Substitutions in a minibinder against the AbiEi antitoxin N-terminal domain

The target is a bacterial transcriptional regulator, an AbiEi antitoxin N-terminal domain-containing protein.

Target sequence: MRVATPERAFLEMLDELPAQESFHNVDMIAEGLRTLSPRRLKTLLAHCSSVKVKRLFFWFVDRHHHSWLKSVDKAEFDLGSGKRMLVKGGRLDPTYLITVRDDLNVPV

Starting binder sequence: DRERIALRVTIIADDGKKYTMLLILEKDGDSYYADLKPYLSDDVVEKVMKILRDFFKGKVKSISYERVVEGDNPFVRVRVKLN

In silico complex, binder last:
Amino acid sequence: MRVATPERAFLEMLDELPAQESFHNVDMIAEGLRTLSPRRLKTLLAHCSSVKVKRLFFWFVDRHHHSWLKSVDKAEFDLGSGKRMLVKGGRLDPTYLITVRDDLNVPV
Amino acid sequence: DRERIALRVTIIADDGKKYTMLLILEKDGDSYYADLKPYLSDDVVEKVMKILRDFFKGKVKSISYERVVEGDNPFVRVRVKLN
């Protein structure tokens, strides 16, 4: 069990993709993140050196249209350059230039 | 801008299926609640309740859950009332 703020916990989970965590599980968690703090997110993203984590963050949260997202401007953060092949056999996302598993249907 | 607590937990259901979850604790007076996905079986929800009881140690006055629908959004709410 790990204890953190919701903002930090989510970013730490992204760092575990794709090997120790699944895109499906992260997407389901991201859907539920209705009340994140823009202030705390911006601080964490500004100090985050991982291009992978920052690009994955915006890729996941763009899918769910949470109201807090309009207060987090991706242009303020260094998203690096070049393509990142995060997932073998995944689709290259043209916006964030990362490979993702975008078959995110919820199996119940 | 209240600082909240999230618990990242892994639960093994009675059927052996593994769930990794982020339990976000929302404060409501002398209680906390965490909202879970609606498809989780009762055995998984009860394991979440045990984790929350252990997290709060001896401060738990009561703990319960209900299956709720708000608008078109179903979920499970686990509520922990503290002493």

All structures and binding changes here come from computer modelling of the interface, and none is measured.

The first round puts valine in place of the binder's Ile24, a strand residue resting against target Pro6. Predicted binding is essentially unchanged, so isoleucine stays. Valine still reaches Pro6, which suggests the extra carbon adds little.

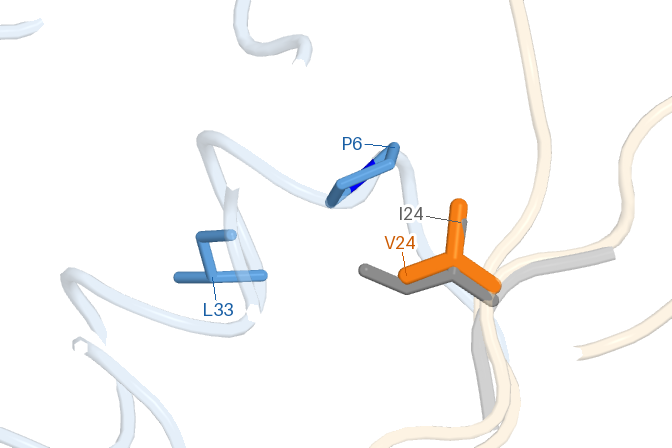
Valine in place of Ile24 near target Pro6 and Leu33, with the old side chain gray, the new one orange and target residues blue. Dashes in these pictures mark polar contacts in a single prediction; the text goes by what most predictions agree on, which may be fewer bonds.

Next comes tyrosine in place of the binder's Asp1, a loop residue that hydrogen-bonds to target Ser37 and meets target Arg40 through a salt bridge and a backbone hydrogen bond. This scores far below the starting design. Tyrosine finds no lasting contact, although the binder's Glu3 now pairs with Arg40. A neutral ring is probably a poor substitute for an acid beside this basic patch.

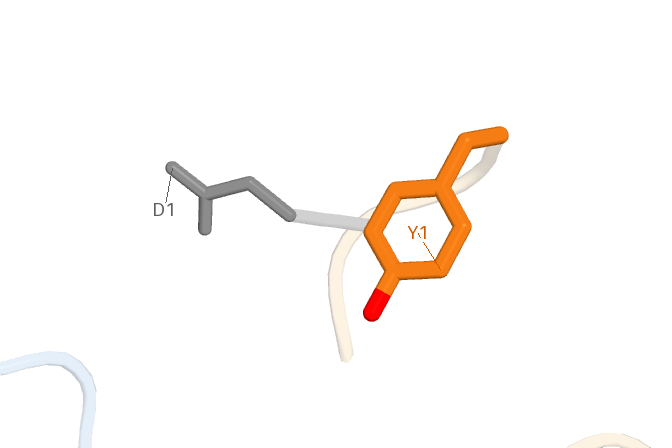
Tyrosine in place of Asp1, with the old binder overlaid on the new pose.

Glutamine then goes in place of the binder's Arg4, a loop residue that lies against target Pro6 and Thr35 and hydrogen-bonds to both the side chain and backbone of Thr35. The variant underperforms in silico. Glutamine keeps Pro6 and the side-chain bond but loses the backbone bond and the packing against Thr35, perhaps because it is shorter. The binder's Asp1 and Glu3 also lose contacts.

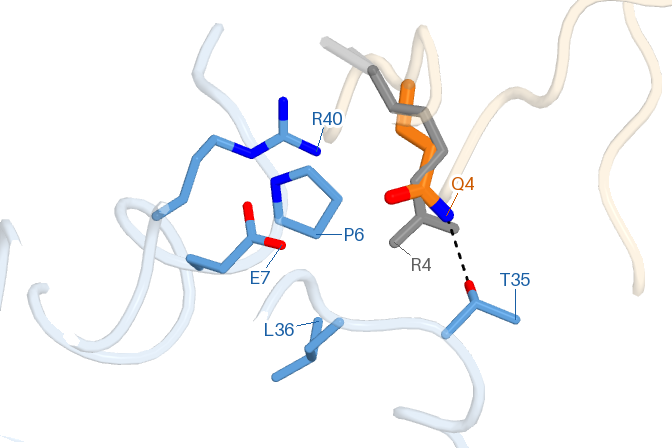
Glutamine in place of Arg4, near target Pro6, Thr35 and Arg40.

The following round tries glutamate in place of the binder's Leu7, which sits on the first strand against target Met1 and Val3. Predicted binding is much weaker. Glutamate holds on to neither residue, and the likely problem is a charge facing a hydrophobic patch.

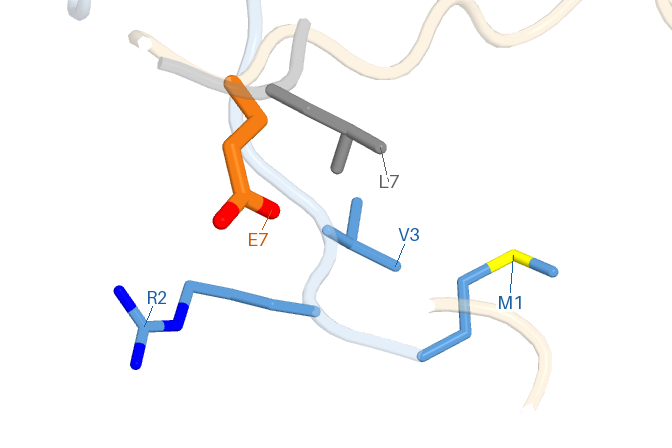
Glutamate in place of Leu7, beside target Met1, Arg2 and Val3.

Lysine in place of the binder's Arg4 revisits the contacts with target Pro6 and Thr35. It scores below the starting design. The positive charge, the Pro6 contact and both kinds of hydrogen bond survive, but the packing against Thr35 goes. Glutamine lost that too, so it may be the contact that matters.

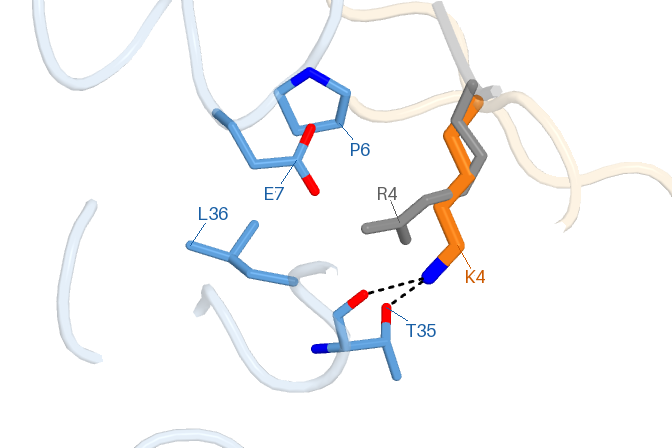
Lysine in place of Arg4, near target Pro6, Glu7 and Thr35.

On the binder's second strand, arginine goes in place of Thr20, which makes a backbone hydrogen bond to target Asn25. This outperforms the starting design in silico and is carried forward as the best design so far. Arginine keeps that bond and takes over a salt bridge to target Glu21 from the binder's Arg8, plausibly giving this acidic region a better supply of positive partners. Elsewhere, the binder's Arg4 gains a salt bridge to target Glu7, and its Glu26 a hydrogen bond to target Thr35.

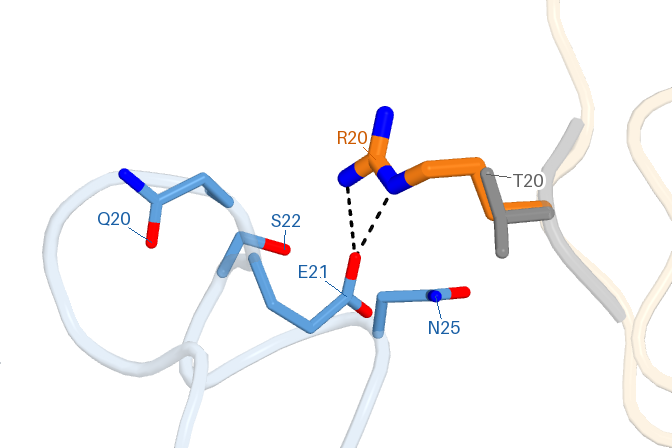
Arginine in place of Thr20, near target Glu21 and Asn25.

Arginine is also tried in place of the binder's Lys17, a second-strand residue with no persistent target contact. It scores level with the best design so far and is not kept. The arginine stays clear of the target too, so little change makes sense.

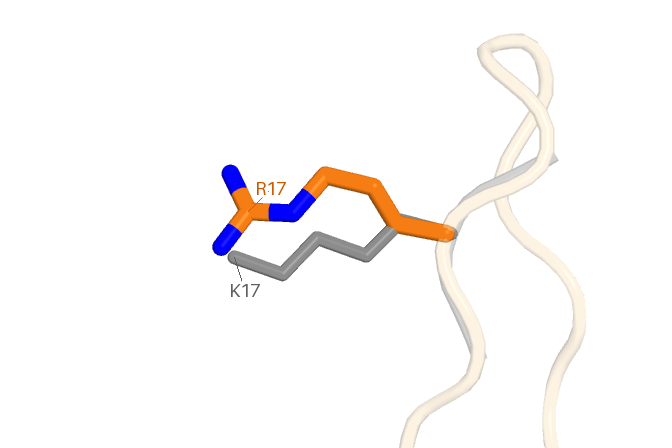
Arginine in place of Lys17, with no target residue close enough to draw.

The next substitution is tyrosine in place of the binder's Lys37. This loop lysine lies along target Met28, hydrogen-bonds to its backbone and forms a salt bridge with target Glu31. Predicted binding becomes far weaker. Tyrosine still touches Met28 but makes neither polar interaction, so the lysine's charged tip seems important. The binder's Arg8 also loses its backbone bond to target Arg2.

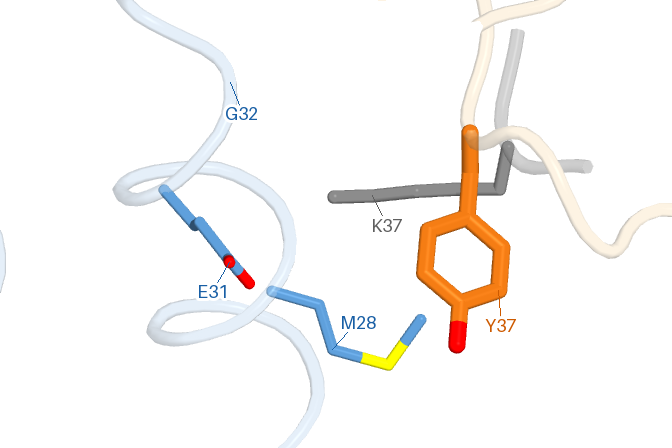
Tyrosine in place of Lys37, near target Met28 and Glu31.

Alanine in place of the binder's Leu7 trims the side chain covering target Met1 and Val3. The design performs about as well in silico as the best design so far, and leucine is retained. Alanine touches only Met1, and the backbone bond from the binder's Arg8 to target Arg2 is lost. The binder's Phe55 now reaches Met1, which may compensate.

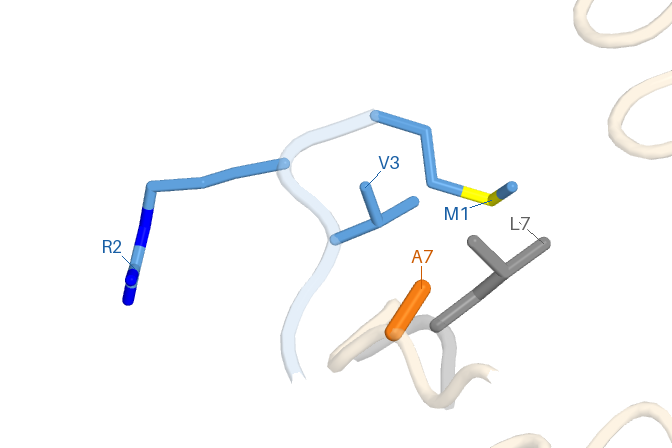
Alanine in place of Leu7, beside target Met1, Arg2 and Val3.

Valine in place of the same Leu7 offers target Met1 and Val3 a side chain of intermediate size. It scores below the best design so far. The surrounding changes match those seen with alanine, but valine has no stable target contact of its own. Its branching next to the backbone may fit poorly, so being hydrophobic is apparently not enough.

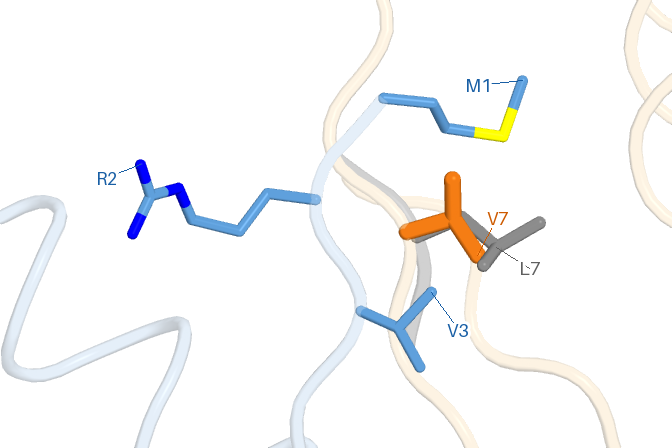
Valine in place of Leu7, beside target Met1, Arg2 and Val3.

One position along, asparagine goes in place of the binder's Arg8. This arginine pairs backbone to backbone with target Arg2, despite their like charges, leans on target Ala9 and Met13, and forms a salt bridge with target Glu16. Predicted binding is weaker. Asparagine keeps only the backbone bond, presumably lacking the reach and charge for the rest. The binder's Arg20 picks up Glu16 and its Leu22 covers Ala9 and Met13, without making up the loss.

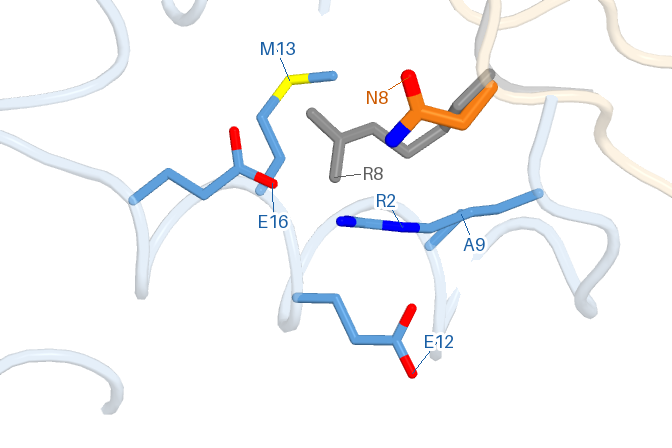
Asparagine in place of Arg8, near target Arg2, Ala9, Met13 and Glu16.

Methionine in place of the binder's Arg8 brings a long, neutral side chain to those same contacts. It underperforms by a wide margin in silico. The backbone bond and the Met13 contact remain, while Ala9 is lost and Glu16 again passes to the binder's Arg20. Both replacements suggest that this position needs its own salt bridge, though the contacts don't explain why methionine fares worse.

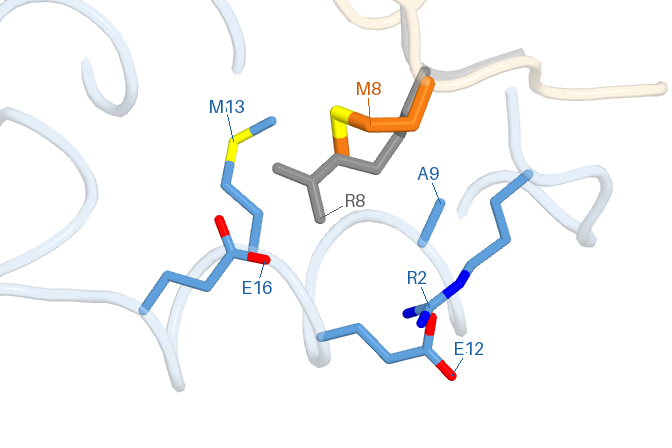
Methionine in place of Arg8, near target Ala9, Met13 and Glu16.

Back at the binder's Leu7, over target Met1 and Val3, the round tests asparagine in its place. The result scores below the best design so far. Asparagine touches Met1 alone, and although the binder's Ile5, Ile51 and Phe55 gain contacts on the patch, its Arg8 loses the backbone bond to target Arg2. Alanine tolerated that loss, so the polar amide is the likelier cause.

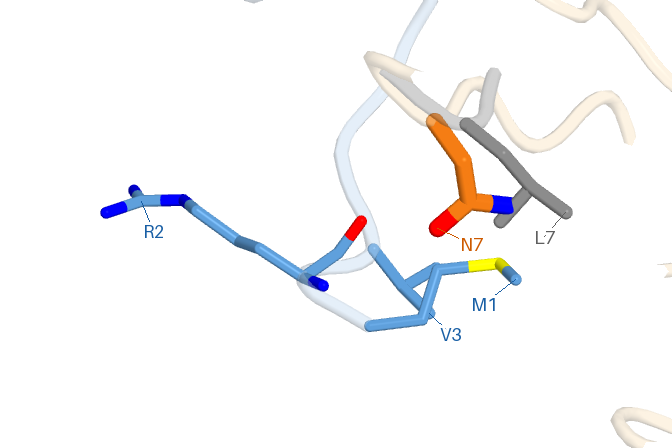
Asparagine in place of Leu7, beside target Met1, Arg2 and Val3.

Proline is next, in place of the binder's Leu22, which rests on target Ile29 from the second strand. Predicted binding is much weaker, and the model cannot place the binder with confidence. Proline has no backbone amide hydrogen and probably disrupts the strand, but the uncertain structure leaves that unconfirmed.

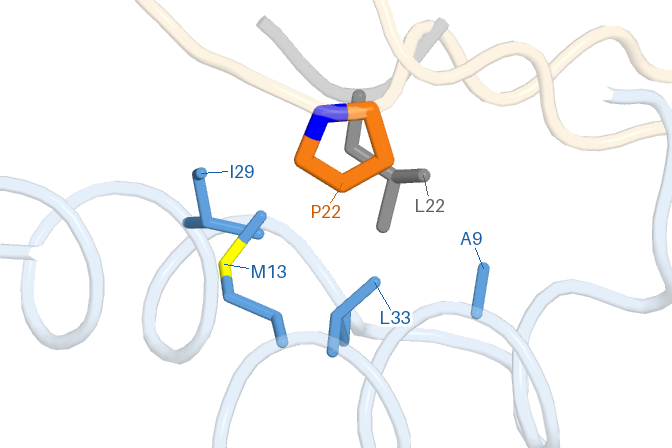
Proline in place of Leu22, near target Ala9, Met13, Ile29 and Leu33.

Methionine then goes in place of the binder's Arg4, which now has a salt bridge to target Glu7 alongside its contacts with Pro6 and Thr35. The score barely moves, and arginine stays. Methionine gives up all the polar interactions yet lies against both Pro6 and Thr35. Glutamine and lysine, tested on the starting design, lost the Thr35 packing, so shape appears to count for more than charge here.

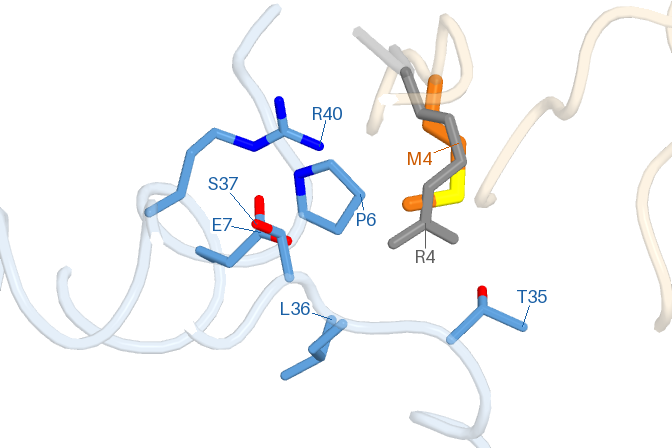
Methionine in place of Arg4, near target Pro6, Glu7 and Thr35.

Another round puts proline in place of the binder's Arg20, which holds target Glu21 by a salt bridge and target Asn25 by a backbone hydrogen bond. It scores far below the best design so far. Proline touches target Asn25, Met28 and Ile29 but makes neither original interaction. Threonine and arginine both kept the backbone bond, so losing it, perhaps with some strand distortion, is a likely cause.

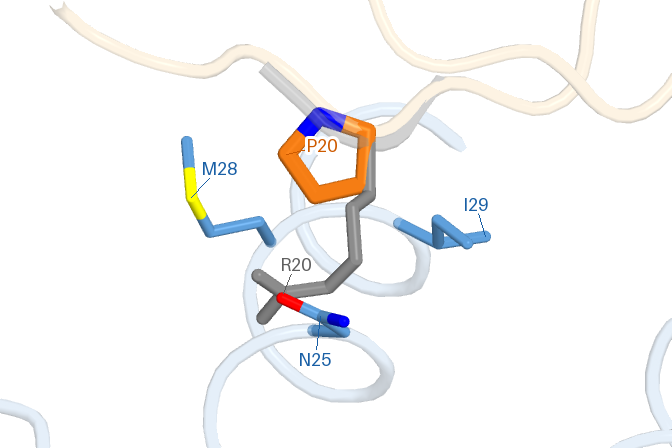
Proline in place of Arg20 near target Asn25, Met28 and Ile29, with the old binder overlaid on the new pose.

Valine goes in place of the binder's Ile5, a first-strand residue that only grazes target Val3, Ala4 and Pro6. Predicted binding is stronger, and the substitution is kept. Valine brushes the same residues just as lightly, so the contacts don't account for the gain.

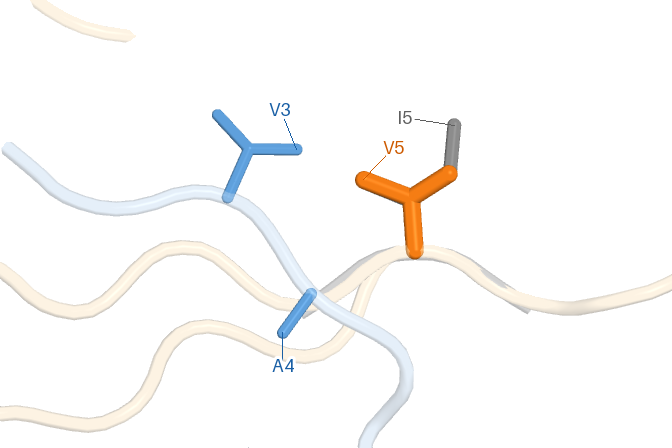
Valine in place of Ile5, near target Val3 and Ala4.

The best design overall has arginine in place of Thr20 and valine in place of Ile5. It scores far above the start, with a confidently predicted interface.

Final binder sequence: DRERVALRVTIIADDGKKYRMLLILEKDGDSYYADLKPYLSDDVVEKVMKILRDFFKGKVKSISYERVVEGDNPFVRVRVKLN

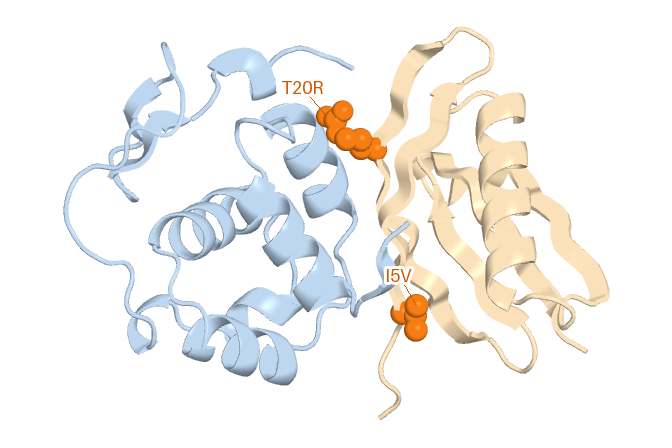
The final complex, with the target pale blue, the binder pale orange and the substituted side chains as orange spheres.

The predictions favor a binder whose first strand pairs, through Ala6 and Arg8, with the backbone of target Ala4 and Arg2. They favor long, positive side chains facing the target's acids: Arg8 for Glu16, Arg20 for Glu21 and Lys37 for Glu31. Binder position 1 does better with aspartate than tyrosine, and in the final model it pairs with target Arg39 while the binder's Glu3 takes Arg40.

For packing, the predictions favor arginine or methionine at binder position 4, against target Pro6 and Thr35, and leucine or alanine at position 7, by target Met1. Valine is preferred at binder position 5, and isoleucine or valine serves at 24. They argue against glutamate, asparagine or valine at 7, glutamine or lysine at 4, neutral replacements at 8 and 37, and proline at strand positions 20 and 22.